# Binding around a cysteine on N-alpha-acetyltransferase 40

A cysteine on a surface helix marks this site on N-alpha-acetyltransferase 40 from Bacillota. Valine, leucine and proline form a nonpolar patch around it, with lysines, a glutamate and a glutamine-bearing loop nearby.

Target sequence: MEIRRLKPTDSQKVIEMVKTFRTDTSNPGAAERFLQNDSNYIVACIEAERIVGFVLGYRLQRYDGQDDMIYIYEVSVLEEYRQRGIGKKMINELIGICKENKILKIFLITNKSNKPAVCLYESTGAKASHDDDIVYWYNML

Starting minibinder, 85 residues: SSKYFLEALSALEKLKALLEEPEPDVDKAMDIGIDFVRAYNELGDEGLAEEADAFQNLLSSEPDENFFDKAADFVEIALKYYRSQ

All structures here, and every judgment of whether binding improves or worsens, come from computation and have not been checked by experiment. Each variant is built on and compared with the current lead, the best design so far. Residues mentioned with numbers of 82 and above belong to the target, and the rest to the binder.

## The helices facing target Cys119

What happens on swapping isoleucine 34 to arginine?

Result: The swap is predicted to be strongly deleterious. Ile34, on binder helix 2, rests against target Lys115, Val118 and Cys119, whereas the arginine variant finds no reliable binding position. A long, charged side chain probably fits poorly on this largely nonpolar surface.

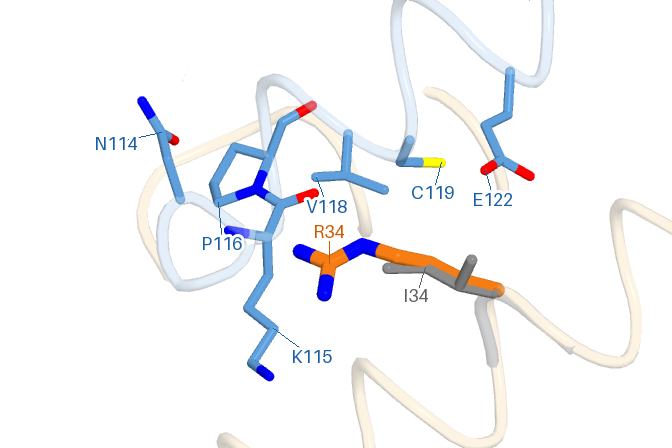
Isoleucine 34 to arginine, overlaid on the earlier pose, with the old side chain gray, the new one orange and target residues, including Lys115, Val118 and Cys119, blue. Throughout, dashed lines are the polar contacts of just the one model drawn; the text counts only contacts that most of the models share.

What about glutamate 42 to glycine, aspartate 53 to leucine and leucine 59 to arginine?

Result: This combination is predicted to be strongly deleterious, and the starting design remains the current lead. No dependable complex emerges. The swaps remove salt bridges from Glu42 to target Lys127 and from Asp53 to Lys88, and put a charge where Leu59, on helix 3, meets Cys119. Any of these could contribute.

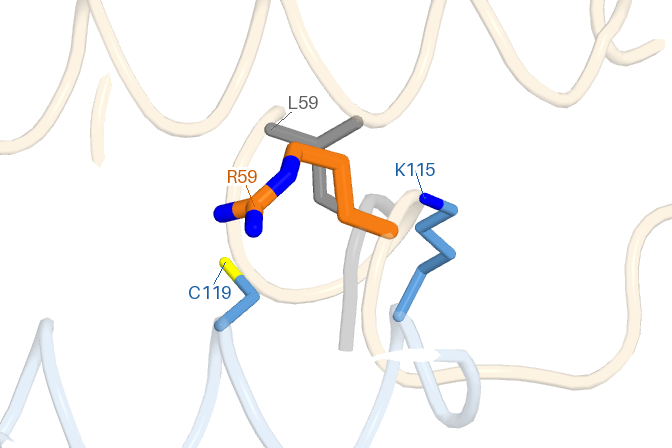
Leucine 59 to arginine, overlaid on the earlier pose beside target Lys115 and Cys119.

How does serine 60 to methionine fare?

Result: It is predicted to be beneficial and becomes the current lead. Ser60, on helix 3, touches target Leu120, while Met60 reaches both Leu120 and Cys119. The added nonpolar contact apparently outweighs the loss of the Asp53 salt bridge to Lys88 and of hydrogen bonds from Ser61 and Asp64 to Gln83.

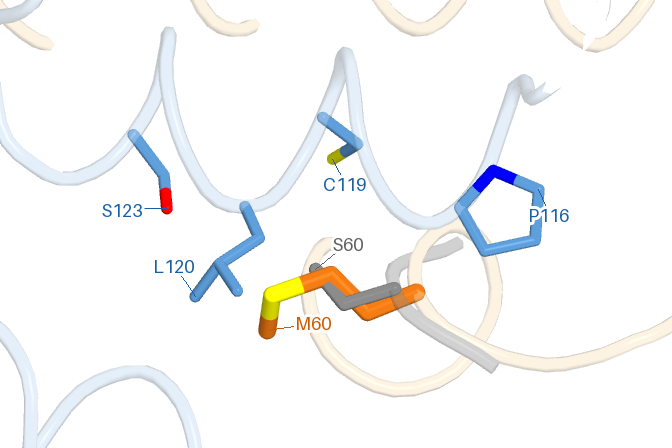
Serine 60 to methionine, with target Pro116, Cys119, Leu120 and Ser123.

What follows from swapping methionine 60 to aspartate?

Result: The effect is predicted to be strongly deleterious, so Met60 stays. Its contacts with target Cys119 and Leu120 give way to an uncertain docking. Aspartate is shorter, and burying its charge against that patch would probably be costly.

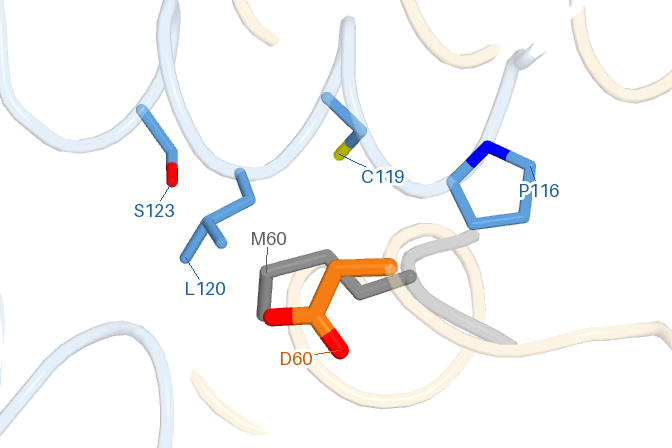
Methionine 60 to aspartate, near target Cys119 and Leu120.

## Helix 3 and the target's Gln83–Lys88 stretch

What comes of glutamate 20 to serine, asparagine 57 to aspartate and leucine 59 to phenylalanine?

Result: Together they are predicted to be deleterious and are dropped. Position 20 has no lasting target contact in either form. Asp57 keeps asparagine's contact with Gln83 and its hydrogen bond to the Gly85 backbone, Phe59 still meets Cys119, and Asp27 gains a backbone hydrogen bond to Lys115. These contacts do not explain the decline.

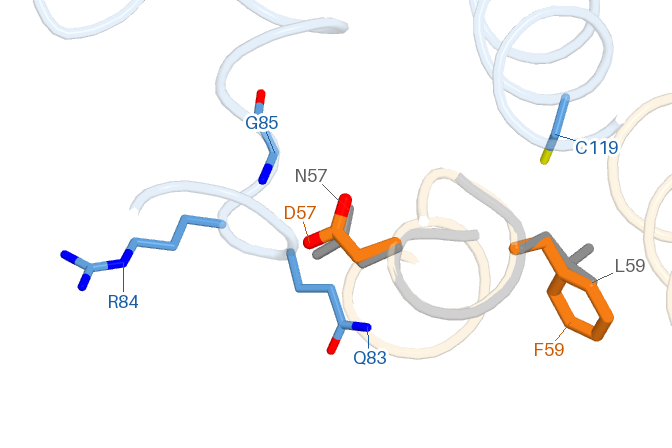
Asparagine 57 to aspartate and leucine 59 to phenylalanine, with target Gln83, Gly85 and Cys119.

How do asparagine 41 to glutamine, methionine 60 to aspartate and serine 61 to aspartate fare together?

Result: The variant is predicted to be strongly deleterious and cannot be placed reliably on the target. In the current lead, Asn41 grazes Glu122 and Ser123, and Ser61 lies against Gln83. Asp60 was very damaging alone, so it could account for this outcome whatever its companions do.

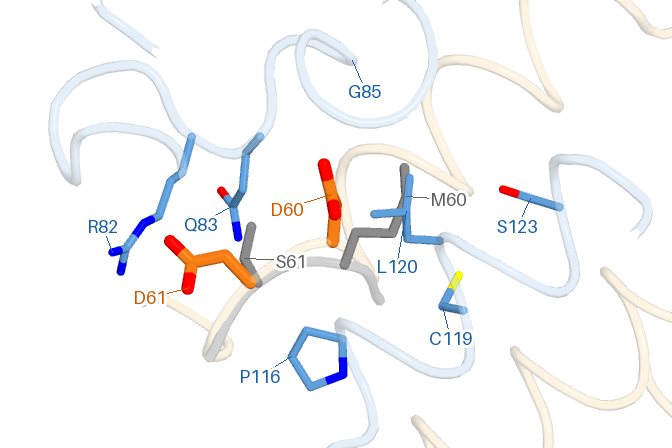
Methionine 60 to aspartate and serine 61 to aspartate, with target Gln83, Cys119 and Leu120.

What about asparagine 57 to leucine with serine 61 to aspartate?

Result: The pair is predicted to be beneficial, and both swaps are carried forward. Leu57 gives up the hydrogen bond to the target's Gly85 backbone but stays against Gln83. Asp61, in the loop after helix 3, keeps serine's contact with Gln83 and adds a hydrogen bond to it. Glutamine offers both a short hydrocarbon stem and a hydrogen-bond donor, so either swap could be helping.

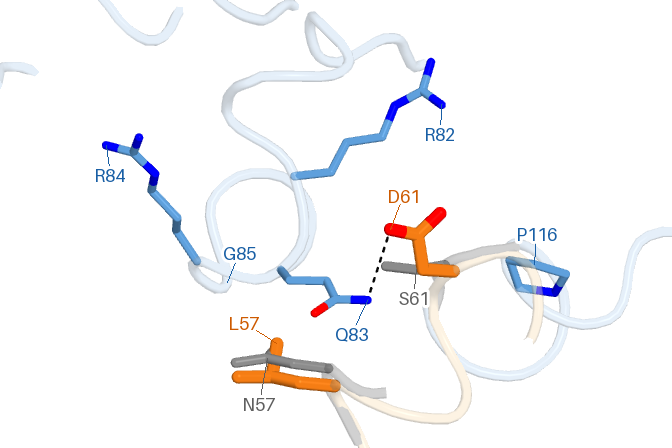
Asparagine 57 to leucine and serine 61 to aspartate, beside target Gln83, Arg84 and Gly85.

What does glutamine 56 to leucine do?

Result: Leucine is predicted to be deleterious here and is not kept. Gln56, on helix 3, hydrogen-bonds to target Lys88, while Leu56 only brushes Lys88, Cys119 and Ser123. Binder Arg38 also loses its close packing against Glu122. The swap seems to surrender a polar interaction for little in return.

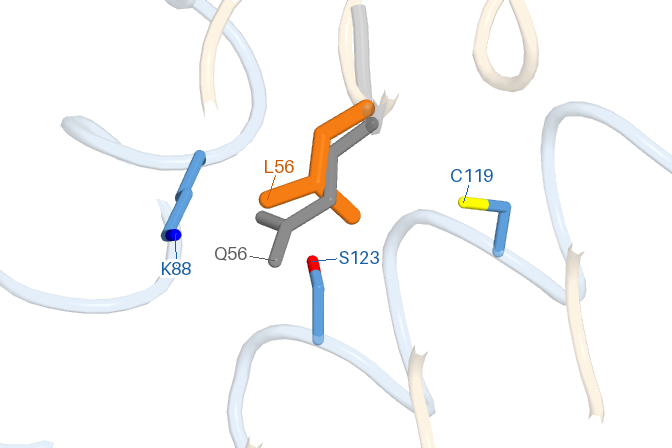
Glutamine 56 to leucine, with target Lys88, Cys119 and Ser123.

And glutamine 56 to glutamate, alongside serine 1 to methionine and isoleucine 32 to leucine?

Result: This set is predicted to be beneficial and joins the current lead. Glu56 turns the hydrogen bond with target Lys88 into a salt bridge, while positions 1 and 32 make no stable contact before or after. Asp27 also replaces Asp31 in resting against Lys115. The new charge pair is the likeliest cause and fits the leucine result, although it is not tested alone.

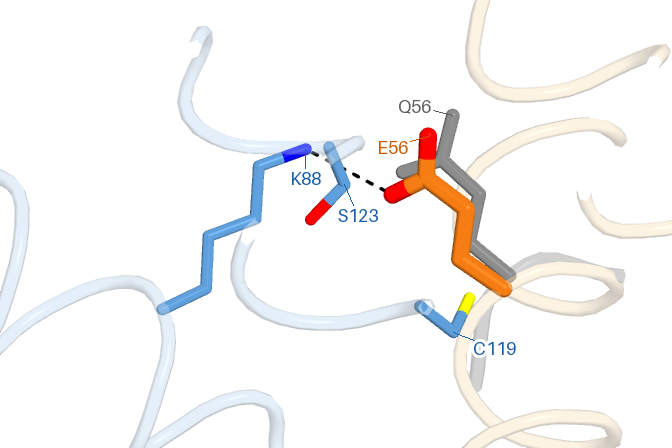
Glutamine 56 to glutamate, with target Lys88, Cys119 and Ser123.

## The charged rim and surrounding surfaces

What is the effect of aspartate 31 to alanine, arginine 38 to aspartate and leucine 57 to histidine?

Result: It is predicted to be strongly deleterious, with no trustworthy bound arrangement. In the current lead, helix 2 forms salt bridges from Asp31 to target Lys115 and from Arg38 to Glu122, while Leu57 contacts Gln83, including through a backbone hydrogen bond. Ala31 cannot pair with a charge and Asp38 would probably repel Glu122, but the three effects cannot be separated.

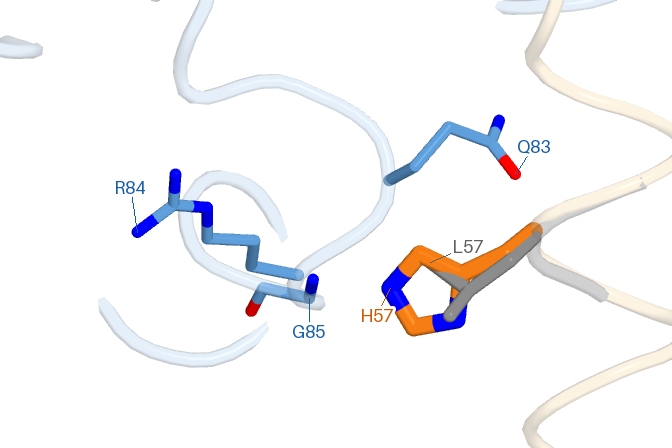
Leucine 57 to histidine, overlaid on the earlier pose beside target Gln83, Arg84 and Gly85.

How about leucine 6 to lysine with proline 22 to glutamate?

Result: These swaps are predicted to be neutral, and the current lead stands. Neither position 6, on helix 1, nor position 22, in a loop, holds a contact with the target before or after, which plausibly explains the indifference.

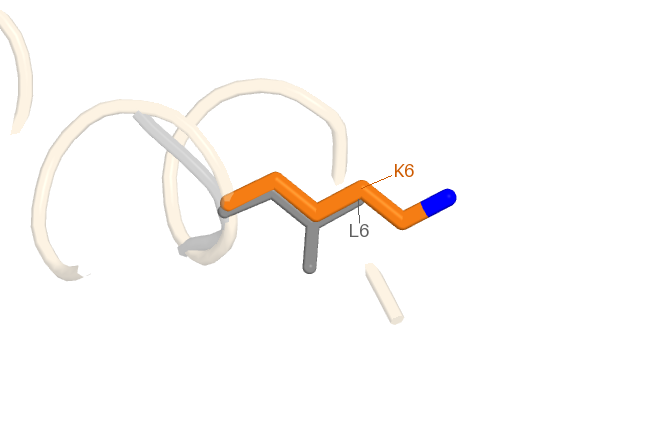
Leucine 6 to lysine, with no target residue near enough to draw.

What happens with arginine 38 to glutamine and aspartate 61 to histidine?

Result: The pairing is predicted to be strongly deleterious and leaves the binding position unresolved. Uncharged glutamine cannot reproduce the salt bridge from Arg38 to target Glu122, and histidine puts a bulkier ring where Asp61 meets Gln83. Either or both may be responsible.

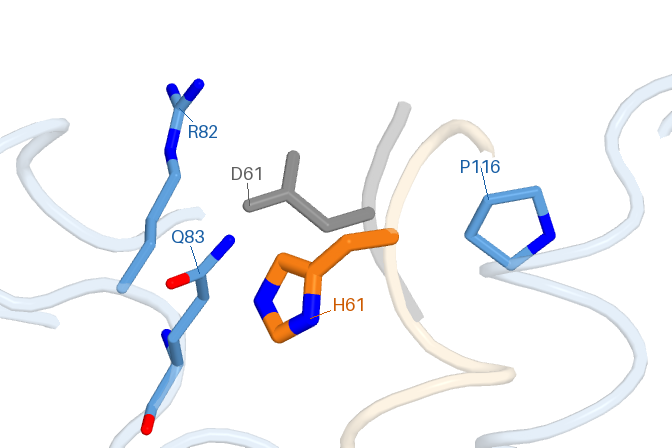
Aspartate 61 to histidine, with target Arg82, Gln83 and Pro116.

What comes of aspartate 27 to glutamine, glutamate 42 to lysine and leucine 59 to lysine?

Result: The trio is predicted to be strongly deleterious and yields no convincing complex. Beforehand, Asp27 touches target Lys115, Glu42 pairs with Lys127 and Leu59 covers Cys119. As with arginine earlier, a charge at position 59 may be unwelcome beside the cysteine, and Lys42 could also repel Lys127.

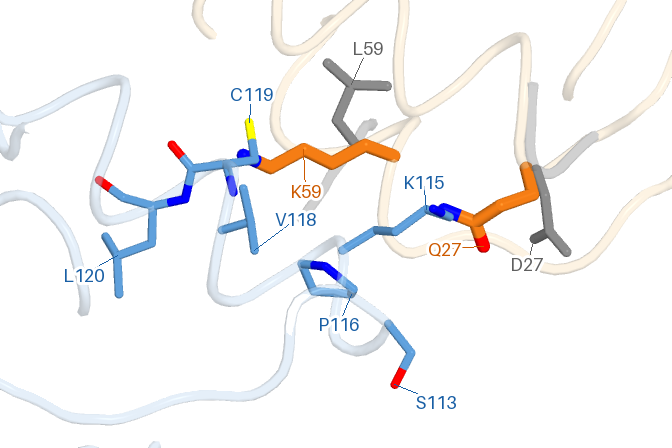
Leucine 59 to lysine and aspartate 27 to glutamine, overlaid on the earlier pose near target Lys115, Pro116 and Cys119.

How do methionine 30 to glutamine, glutamate 42 to glycine and aspartate 53 to glutamate fare?

Result: They are predicted to be beneficial as a group, and all are kept. Gln30, on helix 2, lies against target Lys115 as methionine does. Gly42 loses the Lys127 salt bridge, Glu53 loses aspartate's faint contact with Lys88, and Asp27 no longer rests on Lys115. The contacts leave the gain unexplained, but they suggest that the Lys127 bridge is dispensable.

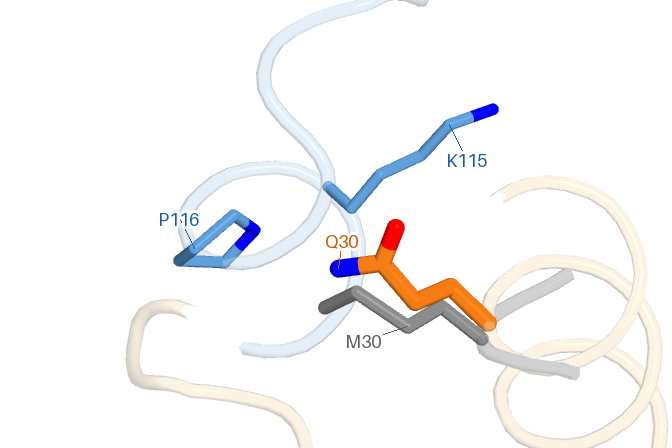
Methionine 30 to glutamine, with target Lys115 and Pro116.

## Along the target helix from Pro116 to Glu122

What about arginine 38 to alanine, methionine 60 to phenylalanine and glutamate 62 to histidine?

Result: This variant is predicted to be strongly deleterious, and its docking is uncertain. Alanine removes the salt bridge and packing with target Glu122, and a rigid phenyl ring may fit Cys119 and Leu120 less well than flexible methionine. Glu62, in a loop, only skims Pro116, making it a less likely cause.

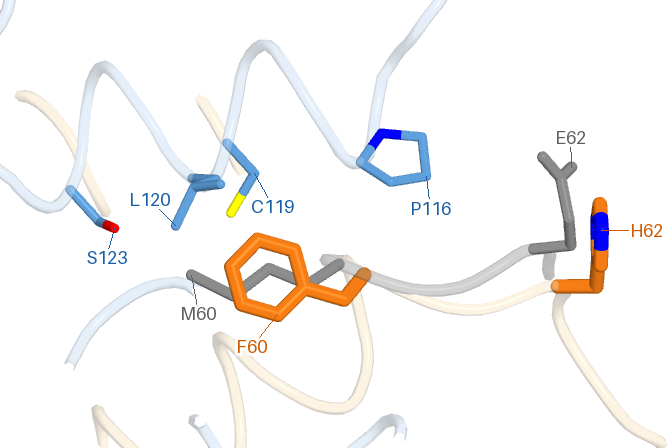
Methionine 60 to phenylalanine and glutamate 62 to histidine, with target Pro116, Cys119 and Leu120.

What follows from isoleucine 34 to leucine, arginine 38 to alanine and glutamate 62 to aspartate?

Result: The swaps are predicted to be strongly deleterious and give no reliable complex. Leucine keeps position 34 nonpolar but alters the shape offered to target Lys115, Val118 and Cys119, while position 62 has little contact to lose. Removing Arg38 from Glu122 is a plausible cause, since every variant lacking it fares far worse, though always with other swaps present.

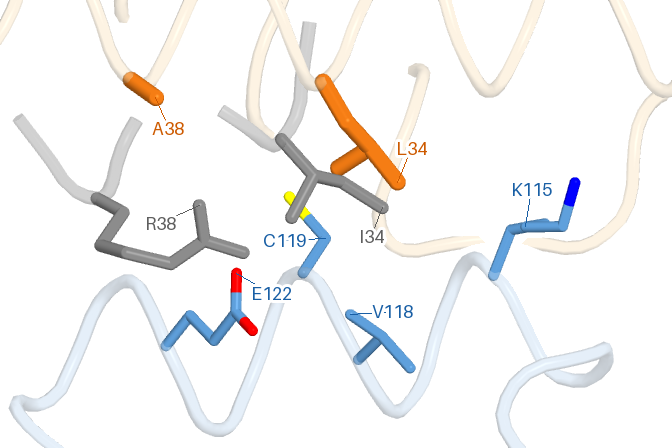
Isoleucine 34 to leucine and arginine 38 to alanine, with target Lys115, Val118, Cys119 and Glu122.

## The interface as a whole

The best design is the variant that adds Gln30, Gly42 and Glu53 to the previously retained Met60, Leu57, Asp61, Met1, Leu32 and Glu56. Relative to the start, the full set is predicted to be strongly beneficial, and the interface is modelled with confidence.

Final sequence: MSKYFLEALSALEKLKALLEEPEPDVDKAQDLGIDFVRAYNGLGDEGLAEEAEAFELLLMDEPDENFFDKAADFVEIALKYYRSQ

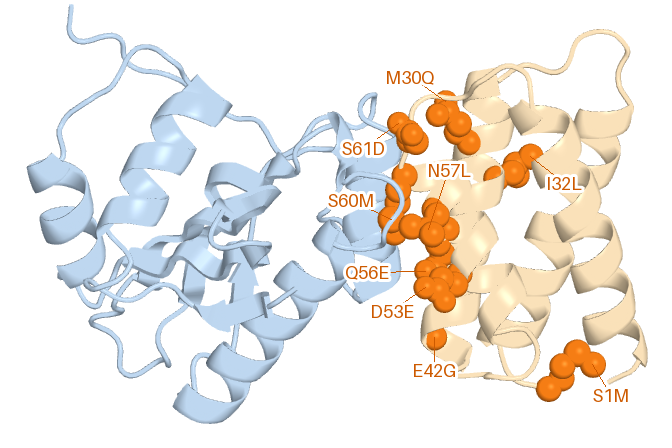
The final complex, with the target pale blue, the binder pale orange and side chains that differ from the start as orange spheres.

The predictions favor a nonpolar center over target Cys119, built from binder Ile34, Val37, Leu59 and Met60, with the methionine also reaching Leu120. Around it they favor complementary charges: Asp31 for target Lys115, Arg38 for Glu122 and Glu56 for Lys88. Gln30 lies along Lys115, and Leu57, introduced with Asp61, engages Gln83.

The clearest things to avoid, each tested alone, are arginine at 34, aspartate at 60 and leucine at 56. Combined swaps also argue against a positive charge at 59 and against replacing Arg38. In these models, the target prefers uncharged, nonpolar side chains over its cysteine, with charges kept at the rim where each has a partner.